# Designing a minibinder against the putative HNH nuclease YajD

The starting design is a 76-residue minibinder that sits against a mostly loop-built surface of YajD, a putative HNH nuclease from Brochothrix thermosphacta.

Target sequence, possibly a single domain: MVMFMINRITIEHNKVVKEKTNEQKRSEYYKSYNKYRNETASEYVKFYKSQKWVNMRAFVMAQNNWICQHCLLNEHVVHADVVDHIVPSRVDWSKRLELTNLQSLCDSCHKVKTLEDKKKYGL

Starting binder: MKIVTVFYKGKRVAEVKKDSSSEEFLAALFENIRKNKRRYTFSELREMLKEADKEGVIKDADAAETSEEALKELSK

Folding the sequences together gives this model.
């Protein structure tokens, strides 16, 4: 009499199409939003590292003799540390390379101007 | 060529060729301000130019007038 083998527990890999959970859908949504935000910040970083900006900064510094333009208004000759956007690039991106929107400032004047911009533009 | 080292109130403020123009002297002053992060008023710069002219460091006989025009142009 031949004894038949009793069924054993078999582990099979079932190929089931998984629906995305609400957590997975939410995660994909936040990942897409963060990518969009990071791309916008990347455009500003790219601009300030760009050869166009480097050249424009050097040109403005040379044109202004490396002197802080705000200190000049008070008859003080002080070296400039930065080229500042009169209208910040965050406020009006289209003016980022306009010479009339660029000024050379020392660090002290730049800090003051930054505070004034926060008040003026609600930053 | 002779290089003149200019001192103002005990500090080196410029190195220029003897008989430089007032414009060349101002450029040397601005280079020193830039390199050493110095700060001077227009009054102090006028004194430096006046002393440089008096000492015969600059060739330009109208150094004071030329220098006033250059300083005024900076403030524009």
């Amino acid at each position: 009499m031949v004894m038949f083998m009793i069924n054993r527990i078999t582990i099979e890999h079932n190929k089931v199409v998984k629906e995305k959970t609400n957590e997975q859908k939410r995660s994909e949504y936040y990942k897409s939003y963060n990518k969009y935000r990071n791309e916008t910040a990347s455009e500003y970083v790219k601009f300030y590292k760009s050869q166009k900006w480097v050249n424009m900064r050097a040109f403005v510094m040379a044109q202004n003799n490396w002197i802080c333009q705000h200190c000049l208004l008070n008859e003080h000759v002080v070296h400039a540390d930065v080229v500042d956007h009169i209208v910040p690039s965050r406020v009006d991106w289209s003016k980022r390379l306009e010479l009339t929107n660029l000024q050379s400032l020392c660090d002290s004047c730049h800090k003051v101007k930054t505070l004034e911009d926060k008040k003026k533009y609600g930053l | 060529m002779k290089i003149v080292t200019v001192f103002y109130k005990g500090k080196r403020v410029a190195e220029v060729k003897k008989d430089s123009s007032s414009e060349e002297f101002l450029a040397a002053l601005f280079e020193n301000i830039r390199k050493n992060k110095r700060r001077y008023t227009f009054s102090e710069l006028r004194e430096m130019l006046k002393e440089a002219d008096k000492e015969g460091v600059i060739k330009d006989a109208d150094a004071a007038e030329t220098s006033e025009e250059a300083l005024k142009e900076l403030s524009k």

The binder gathers Phe30 and Ile33 of helix 1, and Phe42 and Leu45 of helix 2, around target Val77. The loop between these helices runs along target His76 to His79, while binder Tyr40 and Phe42 form backbone hydrogen bonds with target Val77 and Glu75, respectively. Binder Arg34 rests against target Trp66 and His79, and Leu74 in helix 3 meets target Asn65 and Leu72. All structures and effects on binding described here are computational judgments, not measurements.

1. What happens when the binder's loop takes R39L and T41D together? Prediction: The modelled interface deteriorates relative to the starting design. Binder Arg39 originally lies against target His76 and Val78, and Thr41 against His76. The candidate has no reliable placement, so neither mutation can be singled out.

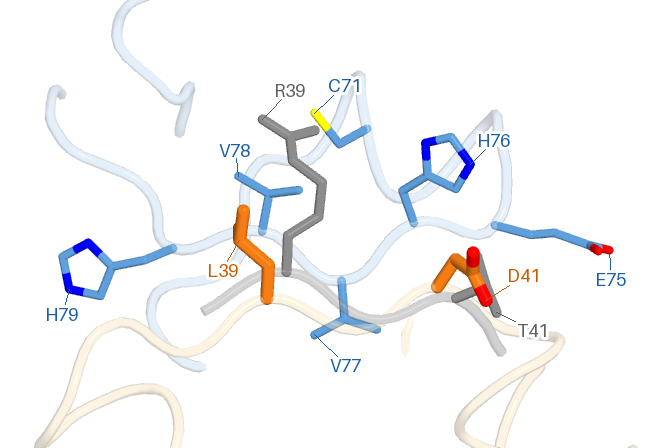
R39L and T41D, with old side chains in gray, new ones in orange, and target residues, including His76 and Val78, in blue. Throughout, dashed lines are the polar contacts of just the one model drawn; the text counts only contacts that most of the models share.

2. How does Y40R, in the same loop, affect the design? Prediction: Computed binding goes down. Binder Tyr40 bonds to target Val77 through its backbone, which arginine could also do, yet the candidate's position becomes uncertain. The contacts do not explain this, though the ring may help shape the loop.

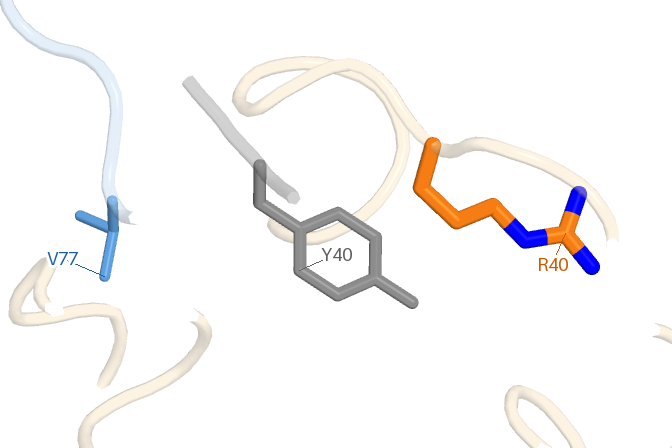
Y40R laid onto the earlier pose, beside target Val77.

3. What follows from F42Y in binder helix 2? Prediction: The mutation is expected to hurt. Phe42 nestles against target Leu72, Glu75 and Val77, and no dependable arrangement emerges with tyrosine. The added hydroxyl may be hard to accommodate beside these largely nonpolar surfaces.

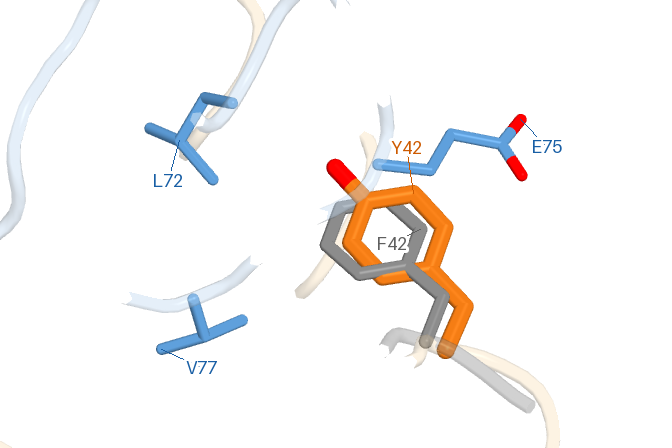
F42Y overlaid on the earlier pose, with target Leu72, Glu75 and Val77.

4. What does S75K do in binder helix 3? Prediction: The modelled interface improves, and this candidate becomes the best design so far. Ser75 only grazes target Leu72, whereas the longer, positively charged lysine forms a salt bridge with target Glu75, a likely source of the gain. The binder also shifts, and its Lys37 now pairs with target Asp81.

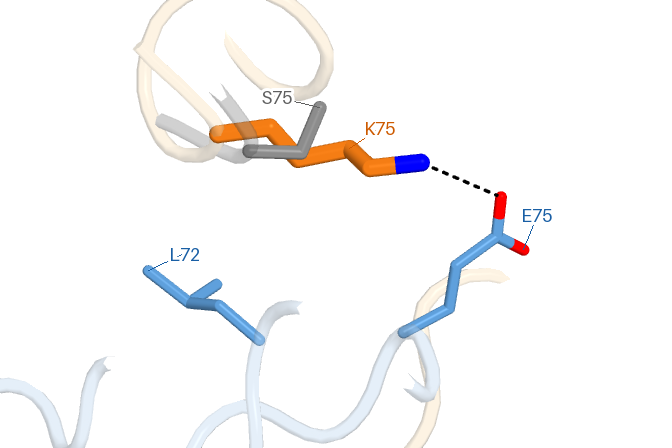
S75K with target Leu72 and Glu75.

5. How does the binder fare with L45P in helix 2 and K75M in helix 3? Prediction: Computed binding falls sharply. Leu45 had covered target Val77 and Lys75 had paired with target Glu75, but the candidate cannot be placed with confidence. Proline may disrupt the helix, and methionine cannot form a salt bridge, though their separate effects are unknown.

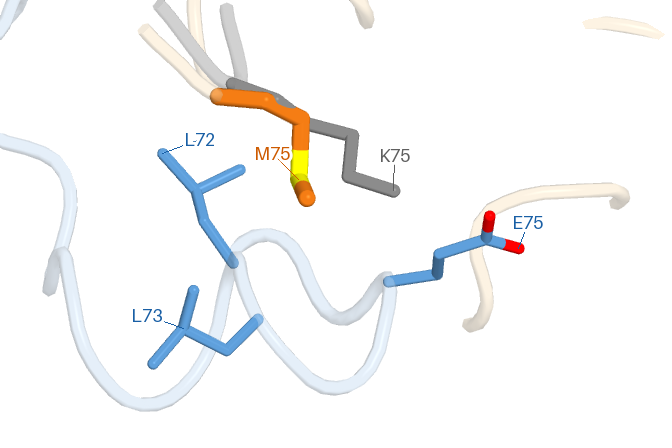
K75M laid onto the earlier pose, near target Leu72, Leu73 and Glu75.

6. What is the effect of F30H in binder helix 1? Prediction: The modelled interface deteriorates badly. Phe30 belongs to the nonpolar cluster around target Val77, and with histidine the binding geometry is unclear. A more polar ring probably suits this greasy patch poorly.

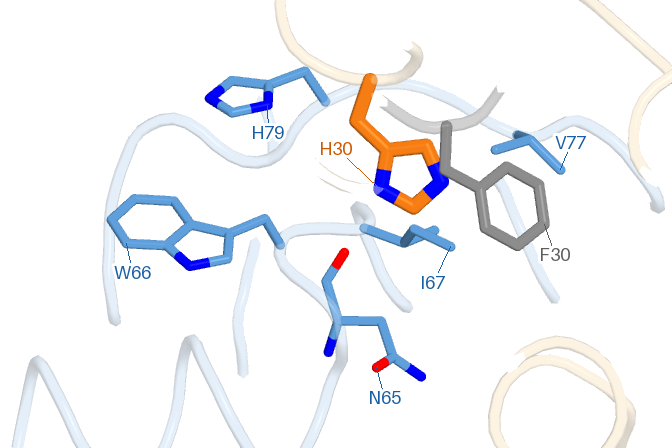
F30H among target residues including Trp66, Ile67 and Val77.

7. What comes of pairing I33Q with R34K in binder helix 1? Prediction: The pair is expected to hurt considerably. Beforehand, Ile33 contacts target Val77 and Arg34 lies on target Trp66; afterwards, no trustworthy pose remains. Glutamine brings a polar amide into the cluster and lysine lacks arginine's flat end group, so either could contribute.

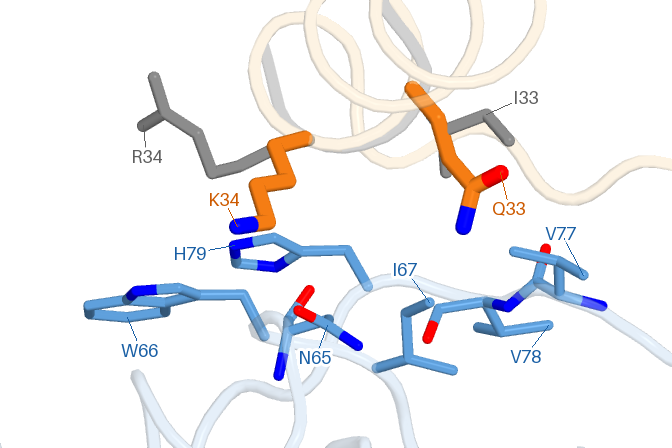
I33Q and R34K overlaid on the earlier pose, with target residues including Trp66, Val77 and His79.

8. What about I33M alone? Prediction: Computed binding drops steeply. Binder Ile33 sits against target Val77, while the methionine candidate finds no convincing fit. Both side chains are nonpolar, which suggests that shape matters and that a long, flexible chain substitutes poorly for a compact, branched one.

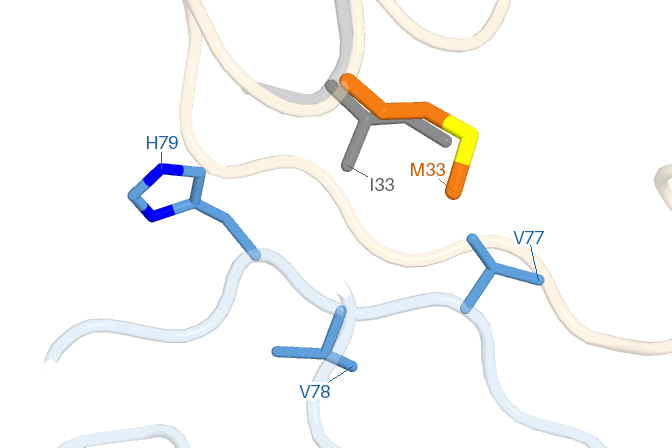
I33M laid onto the earlier pose, beside target Val77, Val78 and His79.

9. How do K37R in the binder's loop and K75I in helix 3 play out? Prediction: Computed binding is about the same, and neither mutation is kept. Arg37 preserves the salt bridge to target Asp81, but Ile75 gives up the one to target Glu75 and only brushes Leu72. The binder shifts, and its Leu74 loses contact with target Ile67. A gain from arginine could be offsetting these losses, but that is an inference.

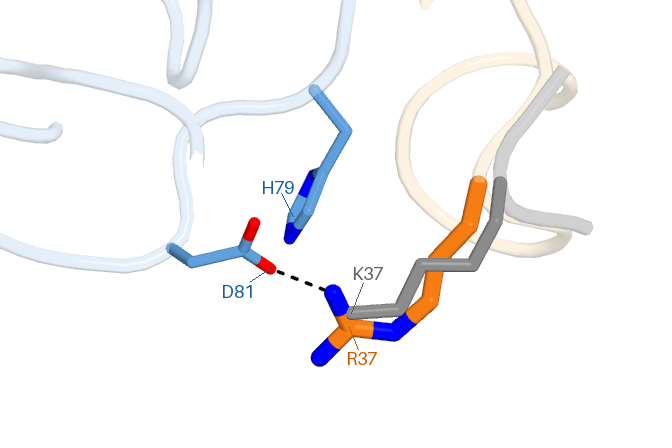
K37R with target His79 and Asp81.

10. What does T41V do in the binder's loop? Prediction: The modelled interface deteriorates severely. Thr41 rests on target His76, and although valine is similar in size, the candidate lacks a reliable pose. Threonine's hydroxyl may stabilize the start of helix 2, a common role for this residue.

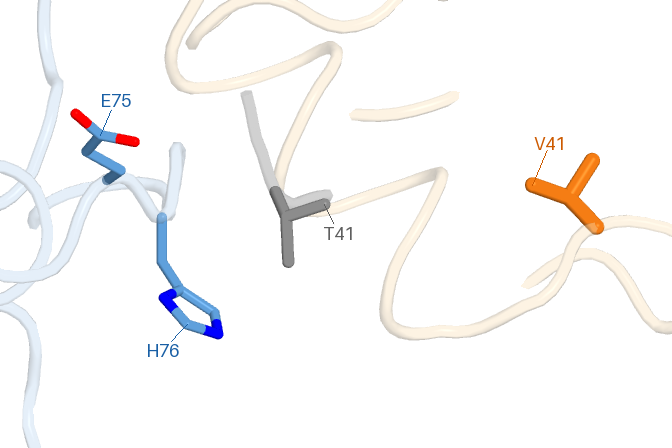
T41V overlaid on the earlier pose, near target Glu75 and His76.

11. What results from I33V in binder helix 1 together with K37R in the loop? Prediction: Computed binding goes up, and both mutations carry forward. In a shifted pose, Val33 keeps the contact with target Val77 and adds His79. Arg37 retains the salt bridge to target Asp81 while lying against His79 and hydrogen bonding to it, as its broad guanidinium group allows. These additions apparently outweigh binder Leu74 leaving target Ile67, though the credit belongs to the pair.

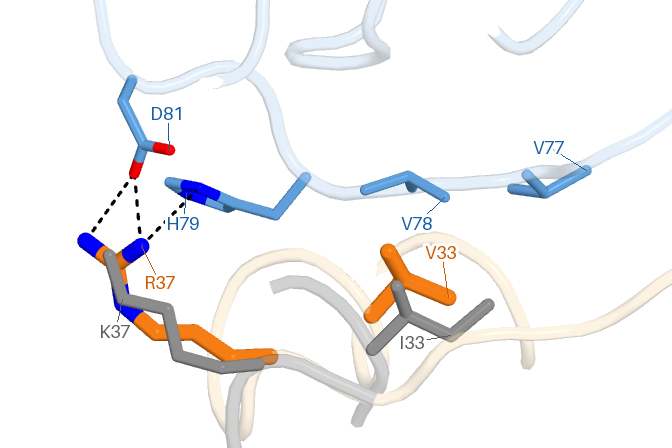
I33V and K37R with target Val77, Val78, His79 and Asp81.

12. How does A64P in binder helix 3 affect the design? Prediction: It is expected to hurt greatly. Ala64 has no consistent contact with the target, yet the proline candidate cannot be positioned reliably. Proline lacks the backbone hydrogen that helices use for bonding, so the damage probably comes through the binder's fold.

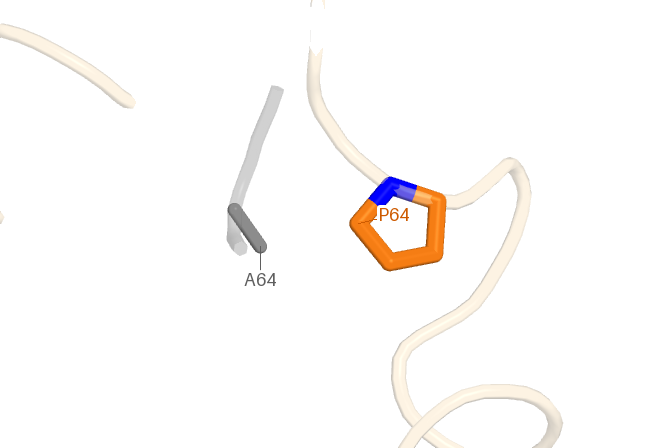
A64P laid onto the earlier pose, with no target residue close enough to draw.

13. What happens with T41L in the binder's loop? Prediction: Computed binding goes far down. Leu41 still touches target His76, as threonine does, although the pose moves. That contact cannot explain the loss, but leucine, like valine, lacks the hydroxyl that may organize this loop.

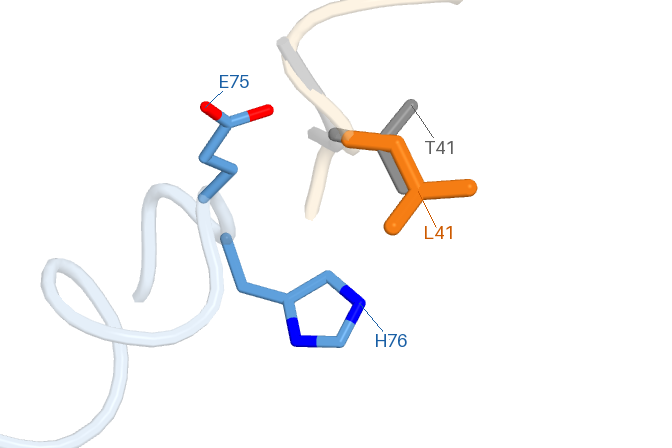
T41L beside target Glu75 and His76.

14. How does F30L in binder helix 1 fare? Prediction: The modelled interface improves, and the mutation joins the best design so far. Phe30 by now touches target Ile67 and Val77, whereas Leu30 touches only Ile67 in an adjusted pose. The contacts alone do not account for the gain. Perhaps a smaller side chain that stays nonpolar, unlike histidine, lets the helix settle better.

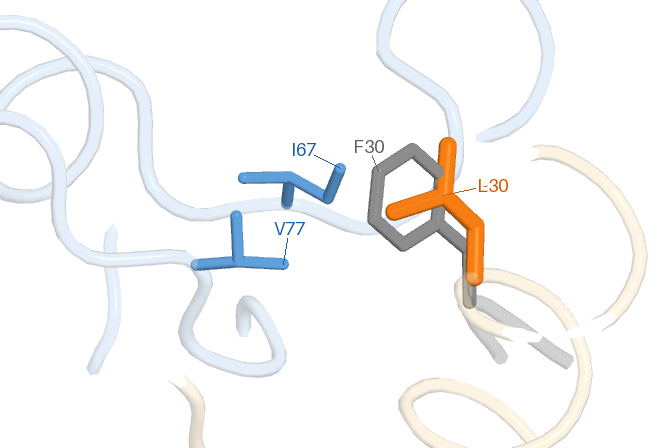
F30L with target Ile67 and Val77.

15. What is the effect of R37L in the binder's loop combined with F42Y in helix 2? Prediction: The combination is expected to hurt substantially. Arg37 had engaged target His79 and Asp81, and Phe42 target Leu72, Glu75 and Val77, but the candidate has no clear placement. Leucine cannot keep the salt bridge, and tyrosine was already unfavorable alone, so both may contribute.

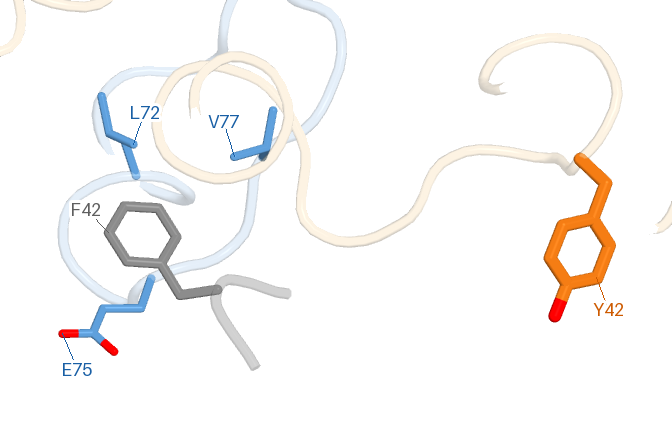
F42Y overlaid on the earlier pose, near target Leu72, Glu75 and Val77.

16. What follows from R38P in the binder's loop and M48I in helix 2? Prediction: Computed binding rises, and both mutations are kept. Arg38 skims target Val77 and His79, Pro38 skims only Val77, and binder residue 48 makes no steady target contact in either form. The pose shifts, but direct contacts offer little explanation. Proline might stiffen the loop, or isoleucine might improve the binder's internal packing.

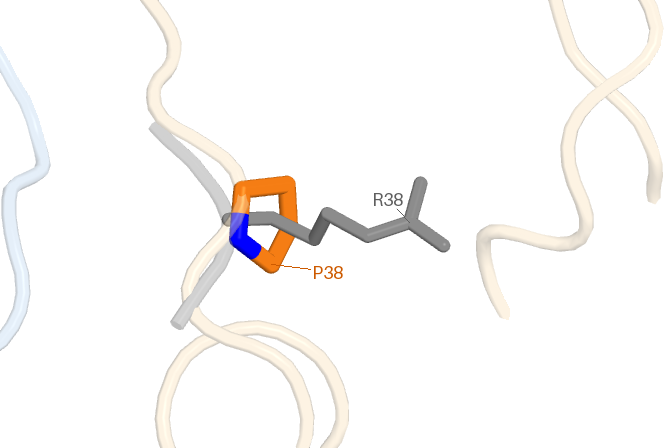
R38P with the old binder laid onto the new pose and no target residue near enough to draw.

The best design overall is candidate 16, which carries F30L, I33V, K37R, R38P, M48I and S75K. Its computed binding is far better than that of the starting design, and its interface is predicted with confidence.

Final binder: MKIVTVFYKGKRVAEVKKDSSSEEFLAALLENVRKNRPRYTFSELREILKEADKEGVIKDADAAETSEEALKELKK

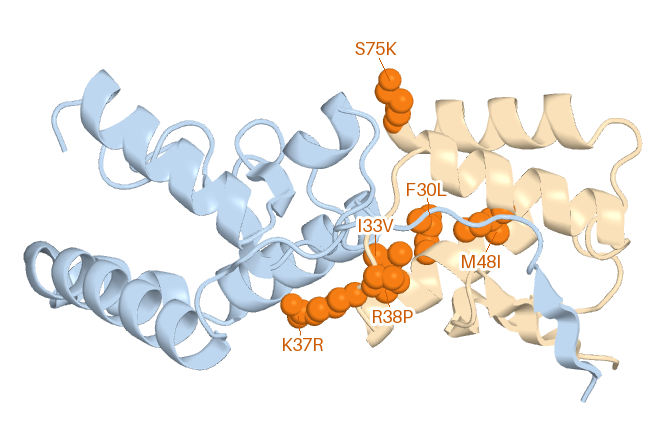
The whole final complex, with the target in pale blue, the binder in pale orange, and side chains that differ from the start as orange spheres.

Against this target, the predictions favor a nonpolar center with well-matched shapes. Binder Val33, Phe42 and Leu45 surround target Val77, while binder Leu30 and Leu74 cover target Ile67, with Leu74 also reaching Leu72. Backbone hydrogen bonds from binder Tyr40 and Phe42 align it with target Val77 and Glu75, and threonine is the preferred residue tried at binder position 41, against target His76. Around this center, long positive side chains are favored: binder Arg37 pairs with target Asp81, binder Lys75 pairs with target Glu75, and binder Arg34 lies on target Trp66.

The predictions argue against added polarity at binder positions 30 and 42, a long unbranched side chain at 33, and replacing Tyr40 or Thr41. They also disfavor the candidates with proline inside a helix, even away from the target, while accepting it in the loop at position 38.